# Designing around a tryptophan on a VRR-NUC domain protein

One tryptophan stood out at this site. It sat on a target helix between two other tryptophans, and side chains from two of the binder's helices converged on it. The target was a VRR-NUC domain-containing protein from Nesterenkonia, possibly one domain of it, and the binder was a helical minibinder of 91 residues. All structures and binding effects here were computed, not measured.

Target sequence: MRRQHTKRMSEAELQSAVVDMLTLYGWKWHHETDSRKSKRGFPDFIAAHTSGRLMLIELKGYNSRGRLGKVTVEQQQWLDVWRQVGAWIDGHQISSHAWKPENLHSGAILRALDIRKR

Starting binder: MKEKRKKMKEYLKQYKEIVKEAGVDDKELNKMYKDIVKELKKMDDDTSEDEFTELVFAFLKLISEAANAIYGQKSKVKELLKIIFLAIKLL

The two are predicted to dock like this:
């Protein structure tokens, strides 16, 4: 297993990193672990910051066979609705994301969670 | 904690009025609402901040799912979003 720790993070590894960053940047979050309690396609995470920001976050990682998890049609529809809803409001920020390990590596996740740019 | 619970009760009432006006009749949303109200009634001044925070997120989830259900009613969705941002301040 020559390349065991380069860029192929599992969803659990990505989740751990994202949770650490949410905590570091002052976000509160909820991780839905029972999909039967939610409408189909509801994201894995809902995160909020008391500055008035809300994020809906779906995480995908690589399985043991090196395959990236897929965002389902229902999940994508949910994320798309919330992207449109976020565009309707002034002075408030709602965003939706489907993140994978590449987004952690690129710094995109960090930049999204770092509210100090305001 | 007393002030947070009082505000939560008011926001739940506002939510219910909005979804009633929007014509929502959804069994799952009604059950989520009733469960949140029931859990809030069990809380008191000794309730931990973490326990209350979990209830706030249950409410944020309910509002989000309701907004998704009435997506075609932009004005009502905007009313629900105002409640989301009020509830976020209870975190």
């Amino acid at each position: 297993m020559r390349r065991q720790h380069t860029k192929r993070m599992s969803e659990a590894e990505l989740q751990s990193a994202v949770v650490d960053m949410l905590t570091l940047y002052g976000w509160k979050w909820h991780h839905e672990t029972d999909s039967r309690k939610s409408k189909r396609g509801f994201p894995d995470f809902i995160a909020a910051h008391t500055s008035g920001r809300l994020m809906l976050i779906e995480l995908k990682g690589y399985n043991s066979r090196g395959r990236l998890g897929k965002v389902t049609v229902e999940q994508q529809q949910w994320l798309d609705v919330w992207r449109q809803v976020g565009a309707w409001i002034d002075g408030h920020q709602i965003s939706s994301h489907a993140w994978k390990p590449e987004n952690l590596h690129s710094g995109a996740i960090l930049r999204a969670l770092d509210i100090r740019k305001r | 904690m007393k002030e947070k619970r009082k505000k939560m009760k008011e926001y739940l009432k506002q939510y219910k009025e909005i979804v009633k006006e929007a014509g929502v009749d959804d069994k799952e949303l009604n059950k989520m609402y009733k469960d949140i109200v029931k859990e809030l009634k069990k809380m008191d001044d000794d309730t931990s901040e973490d326990e209350f925070t979990e209830l706030v997120f249950a409410f944020l989830k309910l509002i989000s799912e309701a907004a998704n259900a009435i997506y075609g009613q932009k004005s009502k969705v905007k009313e629900l979003l105002k409640i989301i941002f009020l509830a976020i301040k209870l975190l």

That tryptophan was the target's Trp82, flanked by Trp78 and Trp88. Beside it lay strands bearing Ile46, Ala48, Leu54 and Leu56, and a charged stretch around Lys39. The binder met this surface mainly with helices 3 and 4. Each candidate was made from the best design so far, the baseline, and compared with it.

## Along the target's tryptophan helix

K74M+F85Y was predicted to lower affinity sharply. The binder's Met74 lay against the target's Trp88, as the lysine had. On helix 4, Phe85 had covered the target's Gly52, Ile89, His92 and Ile94, whereas tyrosine kept only Gly52 and turned to Gln93, making a hydrogen bond. Trading buried nonpolar surface for that bond may have been costly, though the swaps were not separated.

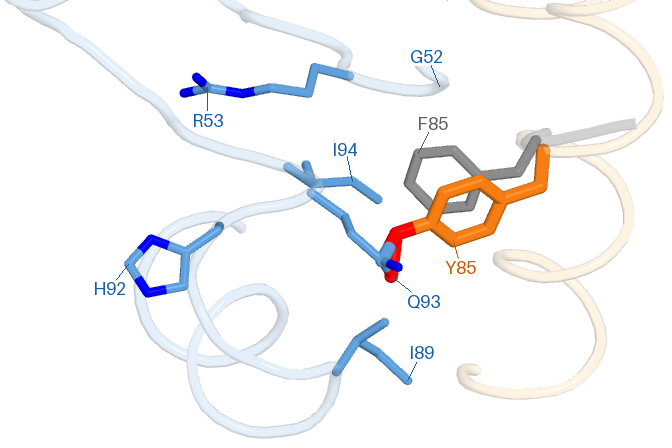
F85Y near the target's Gly52, Ile89, His92, Gln93 and Ile94, with the old side chain gray, the new one orange and target residues blue. Here and below, any dashes link polar atoms that lie close in one sampled model; a bond that most other predictions lack is treated as absent in the text.

The Y71H+F85H candidate was predicted to bind less avidly than the baseline. The binder's loop residue Tyr71 had stretched across the target's Val81, Gln84, Val85 and Trp88, hydrogen-bonding to Gln84. Histidine there reached only Val81, and the binder's His85 reached only the target's Gly52. The smaller, more polar rings seemed poor covers for these greasy surfaces.

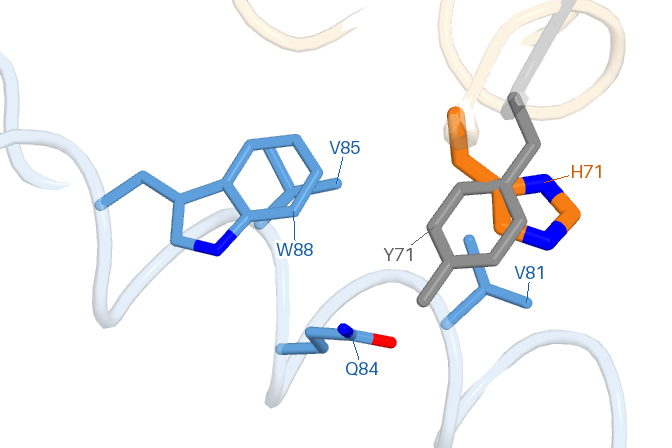
Y71H beside the target's Val81, Gln84, Val85 and Trp88.

For A67V+K74R against the baseline, the predicted advantage went to the candidate, which became the new baseline. The binder's Val67 offered the target's Trp82 more hydrocarbon than alanine had, while Arg74 took the lysine's place on the target's Trp88. The binder's Asn68 also gained a hydrogen bond to Trp82. A snugger fit against the tryptophans was plausible, but neither swap could claim the credit alone.

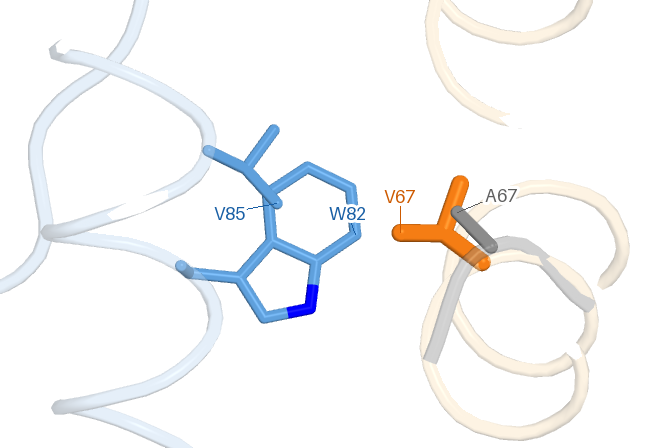
A67V next to the target's Trp82 and Val85.

N68L+R74K was modelled as affinity-preserving, so the baseline stayed. The binder's Leu68 gave up the hydrogen bond to the target's Trp82, kept Trp78 and added Val81, perhaps an even exchange. Lysine at binder position 74 still rested on the target's Trp88.

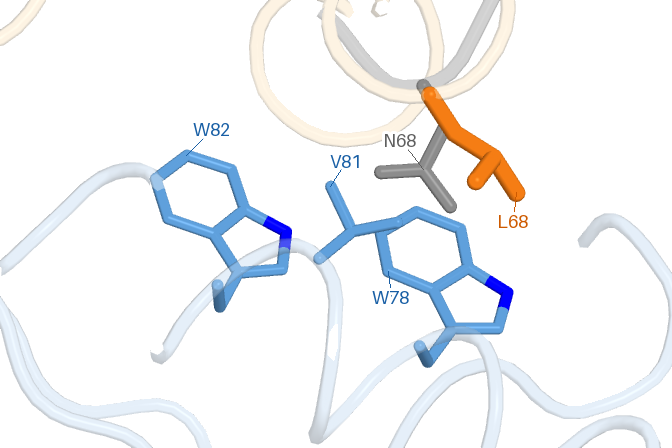
N68L among the target's Trp78, Val81 and Trp82.

## The centre of the interface

The L60S+K61D candidate was expected to bind far less avidly than the baseline, and no reliable bound arrangement emerged. On helix 3, Leu60 had only grazed the target's Ile46 and Ala48, but Lys61 had formed a salt bridge with Glu32 and leaned on Lys37 and Phe42. Aspartate would replace that attraction with repulsion from Glu32. Serine might also have weakened the binder's own helix, so the cause remained uncertain.

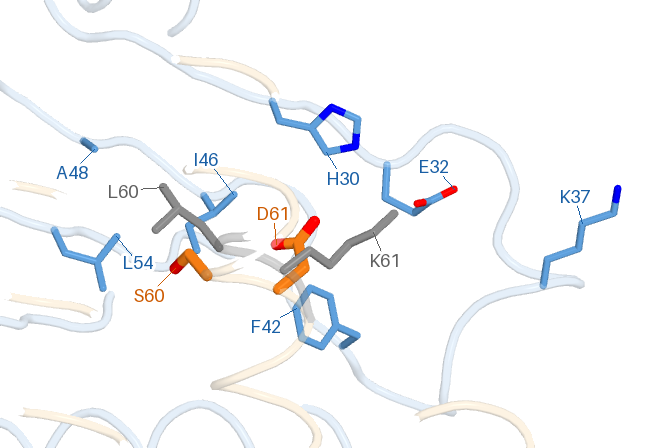
L60S+K61D facing the target's Glu32, Lys37, Phe42, Ile46 and Ala48.

With S64I, the predicted binding comparison favored the candidate, and the swap was carried forward. The binder's Ser64 had touched the target's Trp78 and Trp82. Isoleucine kept both and reached into the pocket lined by Phe42, Ile46 and Leu56. This lone swap suggested that the hydrophobic hollow preferred hydrocarbon to a hydroxyl, which is costly to take out of water.

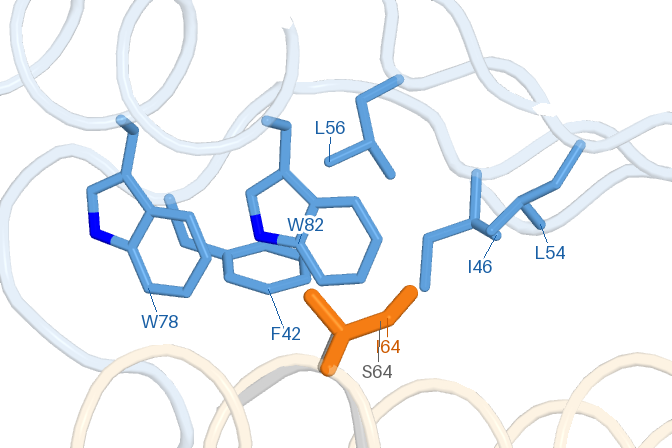
S64I amid the target's Phe42, Ile46, Leu56, Trp78 and Trp82.

N68M+L81V came out as affinity-enhancing in the prediction, and both swaps joined the baseline. The binder's Met68 spanned the target's Trp78 and Val81, where asparagine had packed only against Trp78. At binder position 81, the shorter valine kept the target's Ile89 and Ile94 but let go of Trp82 and Val85. Meanwhile the binder's Val77 regained the target's Val85, and its Phe85 picked up Arg53. Helix 4 may have settled more comfortably, though the contacts did not show which swap helped.

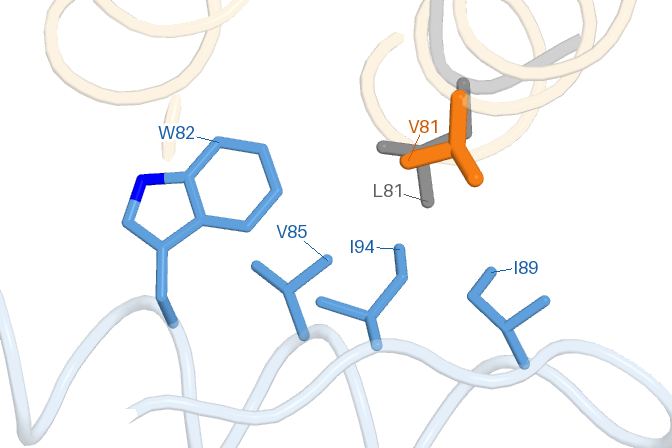
L81V near the target's Trp82, Val85, Ile89 and Ile94.

## The strands and the pocket beside them

The F57T+R74G candidate was predicted to hold the target less tightly than the baseline. Phe57, on helix 3, had lain across the target's Lys28, Trp29, His30, Ile46 and Ala48. Threonine only brushed part of that patch, and the binder's Gly74 hardly reached the target's Trp88. Both swaps removed packing, and either could have mattered.

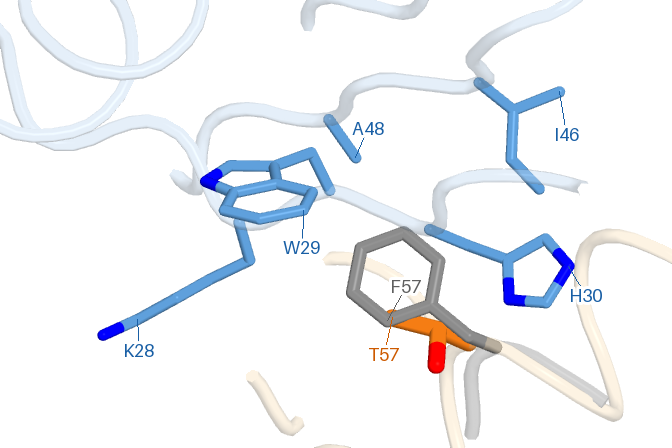
F57T over the target's Lys28, Trp29, His30, Ile46 and Ala48.

Between R74M+I88E and the baseline, the computed advantage lay with the baseline. The binder's Met74 kept contact with the target's Trp88. Its Ile88 had sat on the target's Ala48 and Leu54, while glutamate left Leu54 for His49 and hydrogen-bonded to that residue's backbone. A charge on this nonpolar patch was a plausible liability, although methionine may have contributed.

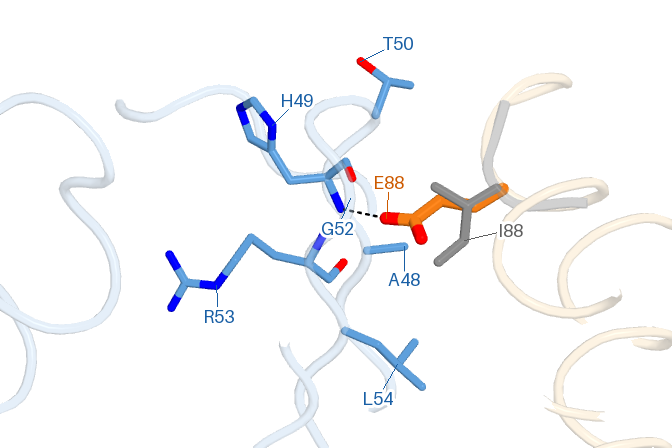
I88E beside the target's Ala48, His49 and Leu54.

I64A was predicted to preserve affinity, and isoleucine stayed. The binder's Ala64 retained the target's Trp78 and Trp82 but lost Phe42, Ile46 and Leu56. The contacts alone did not explain the tie. It hinted that the earlier gain over serine owed more to removing a polar group than to filling the pocket.

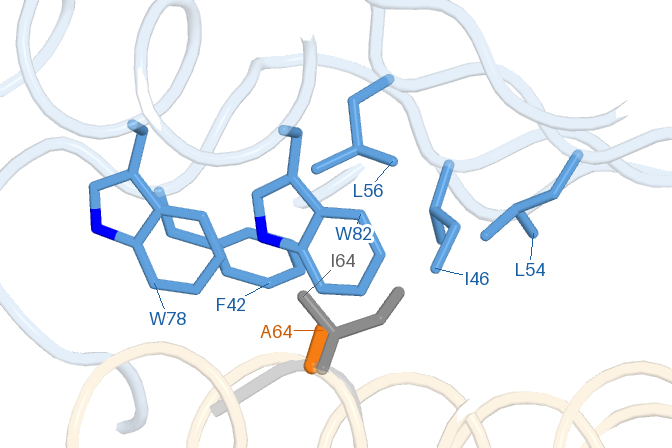
I64A among the target's Phe42, Ile46, Leu56, Trp78 and Trp82.

The F57E candidate was expected to be a less avid binder than the baseline. Glutamate merely skimmed the target's Lys28 and Trp29, with no salt bridge to make up for the missing ring. The binder's Ile64 and Ile88 also lost some packing. This lone swap suggested that Phe57 both covered the strands and helped seat its neighbors.

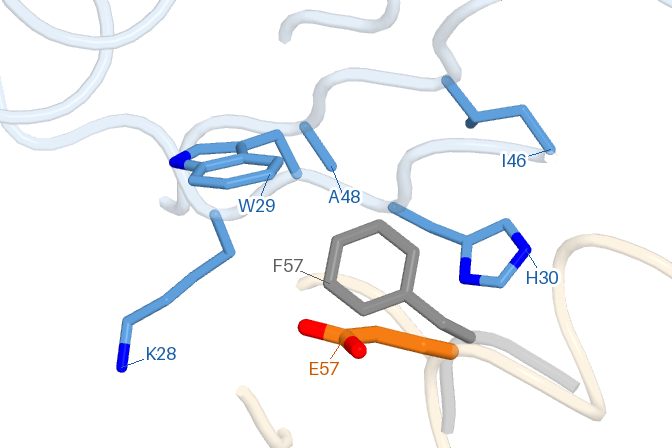
F57E facing the target's Lys28, Trp29, His30, Ile46 and Ala48.

## The charged loop and nearby Phe42

E65M+R74K against the baseline was a predicted tie, and neither swap was kept. The binder's Glu65 had rested on the target's Lys39, Phe42 and Trp78, and methionine kept the aromatic pair. Lys74 again stood in for arginine at the target's Trp88. The salt bridge from the binder's Asp26 to the target's Lys39 disappeared at no apparent net cost.

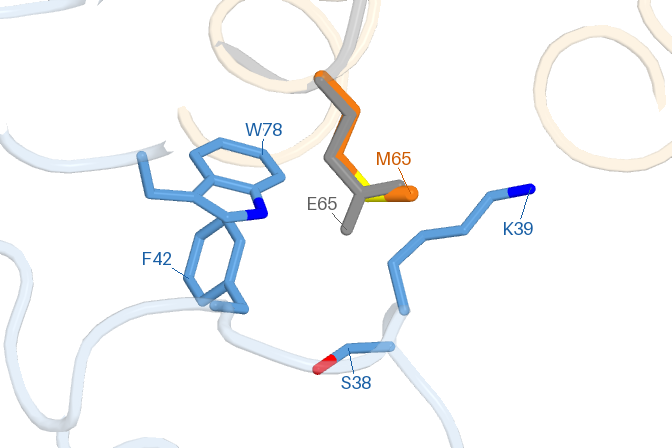
E65M near the target's Lys39, Phe42 and Trp78.

I64R was modelled as affinity-lowering. The binder's Arg64 still touched the target's Phe42, Leu56 and Trp82, but lost Ile46 and Trp78. Nearby, the binder's Lys61 lost its hydrogen bond to the target's Ser38 and its packing against Phe42. Since alanine had been tolerated, the trouble was probably a long, charged side chain in a hydrophobic pocket.

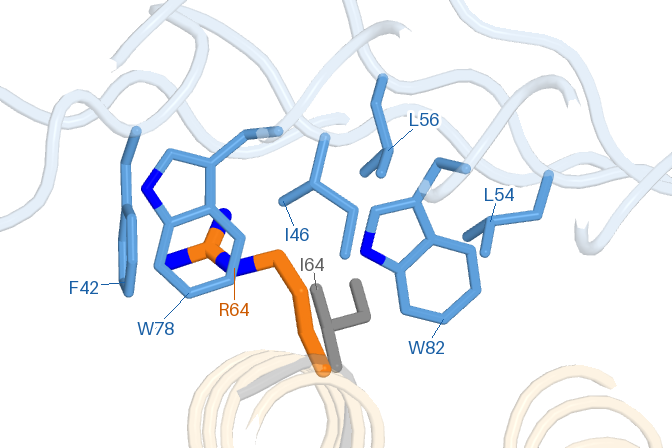
I64R amid the target's Phe42, Ile46, Leu56, Trp78 and Trp82.

The T53V+E65K candidate was predicted to bind about as well as the baseline, which was retained. Binder position 53 only grazed the target's Lys28 with either residue. The binder's Lys65 kept the target's Phe42 but brought positive charge close to Lys37 and Arg40. Water may have screened the repulsion, or a new salt bridge from the binder's Glu28 to Arg40 may have offset it.

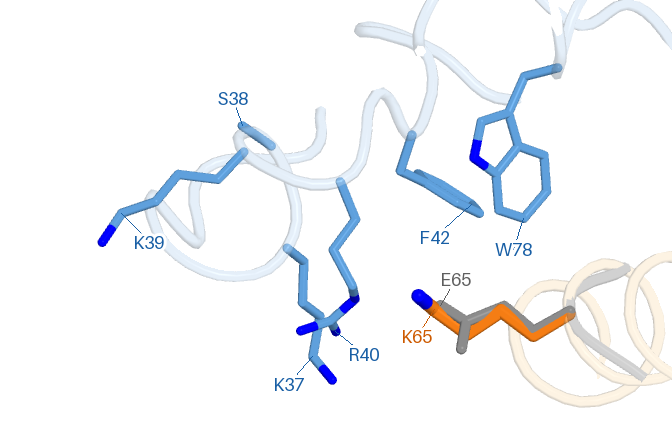
E65K beside the target's Lys37, Lys39, Arg40, Phe42 and Trp78.

## Across the strands and over to Trp78

Set against T53Q+F57S, the baseline had the predicted advantage. The binder's Gln53 was as marginal a partner for the target's Lys28 as threonine had been. Its Ser57 left the strand patch almost bare, with just a faint touch on the target's His30. That echoed the other replacements of Phe57 and made the lost ring the likelier cause.

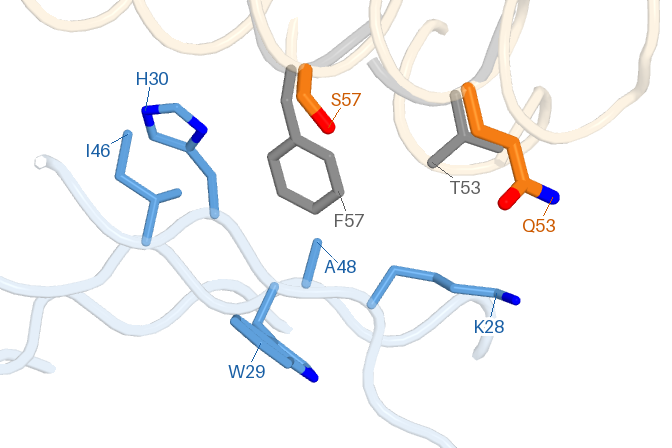
T53Q+F57S over the target's Lys28, Trp29, His30, Ile46 and Ala48.

I64F+F85A was predicted to reduce affinity severely. The binder's Phe64 kept all of isoleucine's partners and added the target's Leu54. Ala85, however, made no lasting contact where phenylalanine had met the target's Gly52, Arg53, His92 and Ile94. Every candidate that replaced Phe85 had fared poorly, pointing toward that loss, though crowding by Phe64 could not be excluded.

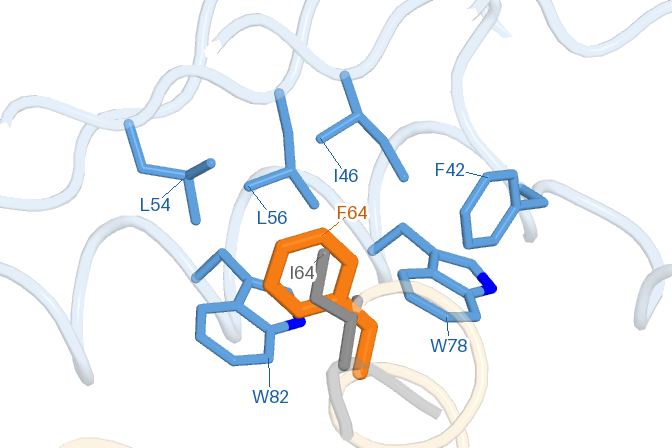
I64F among the target's Phe42, Ile46, Leu54, Leu56, Trp78 and Trp82.

The F57W+I88L candidate was expected to bind less avidly than the baseline, despite its conservative chemistry. The binder's Trp57 covered most of the old patch but missed the target's Ala48, and its Leu88 kept Ala48 but missed Leu54. The binder's Ile64 and Ile84 also lost the target's Leu56 and Leu54, respectively. Shape appeared to matter here as well as hydrophobicity.

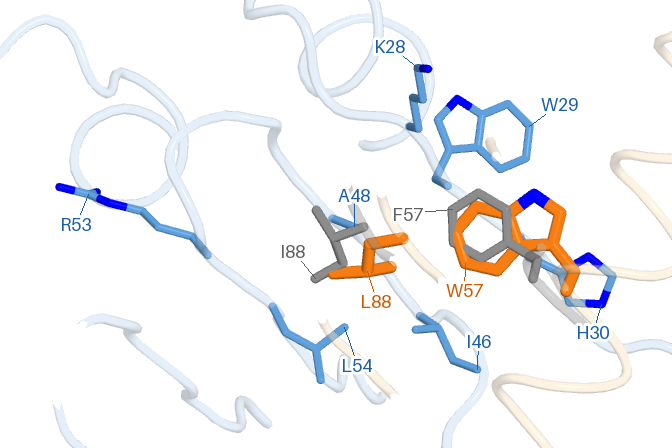
F57W+I88L against the target's Lys28, Trp29, His30, Ile46, Ala48 and Leu54.

For M68R+L91A, the modelled comparison went the baseline's way. The binder's Arg68 touched the target's Trp78 and Val81, as methionine had, but brought a charge to that nonpolar surface, and the binder's Ile64 lost Trp78. At the binder's tip, Ala91 traded leucine's packing on the target's Lys28 for a backbone hydrogen bond. Either change could have accounted for the decline.

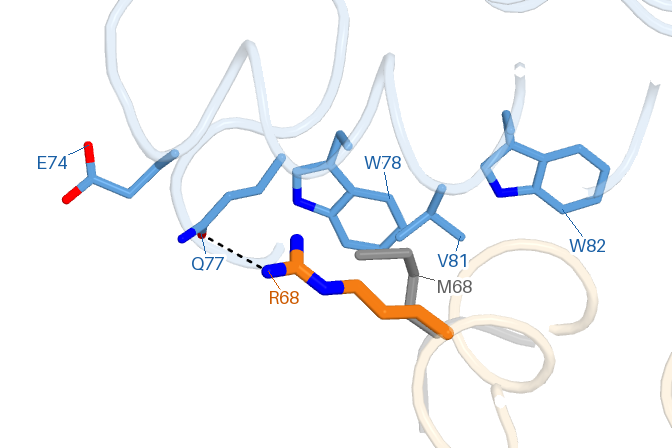
M68R near the target's Trp78, Val81 and Trp82.

## What this target wants from a binder

The best design carried S64I+A67V+N68M+K74R+L81V. It was predicted to bind far better than the starting design, with a confidently modelled interface.

Final binder: MKEKRKKMKEYLKQYKEIVKEAGVDDKELNKMYKDIVKELKKMDDDTSEDEFTELVFAFLKLIIEAVMAIYGQRSKVKELVKIIFLAIKLL

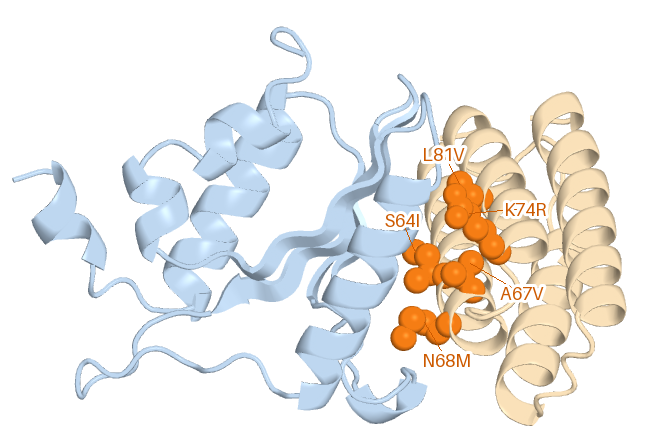
The whole final complex, with the target pale blue, the binder pale orange and side chains that differ from the start shown as orange spheres.

The predictions favored a broad nonpolar face with well-fitted aromatic residues. The binder's Phe57 covered the target's strands, its Phe85 lay by the target's His92 and Ile94, and its Tyr71 ran along the tryptophan helix. The evidence was clearest for Phe57, since the others changed only in paired swaps.

Between those rings, the predictions favored a nonpolar residue at binder position 64, with alanine doing about as well as isoleucine. The preferred combination also had the binder's Val67 and Met68 against the target's Trp82 and Trp78, valine at binder position 81, and the binder's Ile88 on the target's Ala48 and Leu54. The predictions supported keeping the binder's Lys61 opposite the target's Glu32, along with its neighbor Leu60. Binder position 65 tolerated different charges, and position 74 accepted lysine or arginine against the target's Trp88.

The predictions argued against shrinking the aromatic residues, placing an acid at binder position 61, or putting charges into the nonpolar contacts at positions 57, 64, 68 and 88. Candidates that swapped hydrophobic packing for a new hydrogen bond tended to fall behind.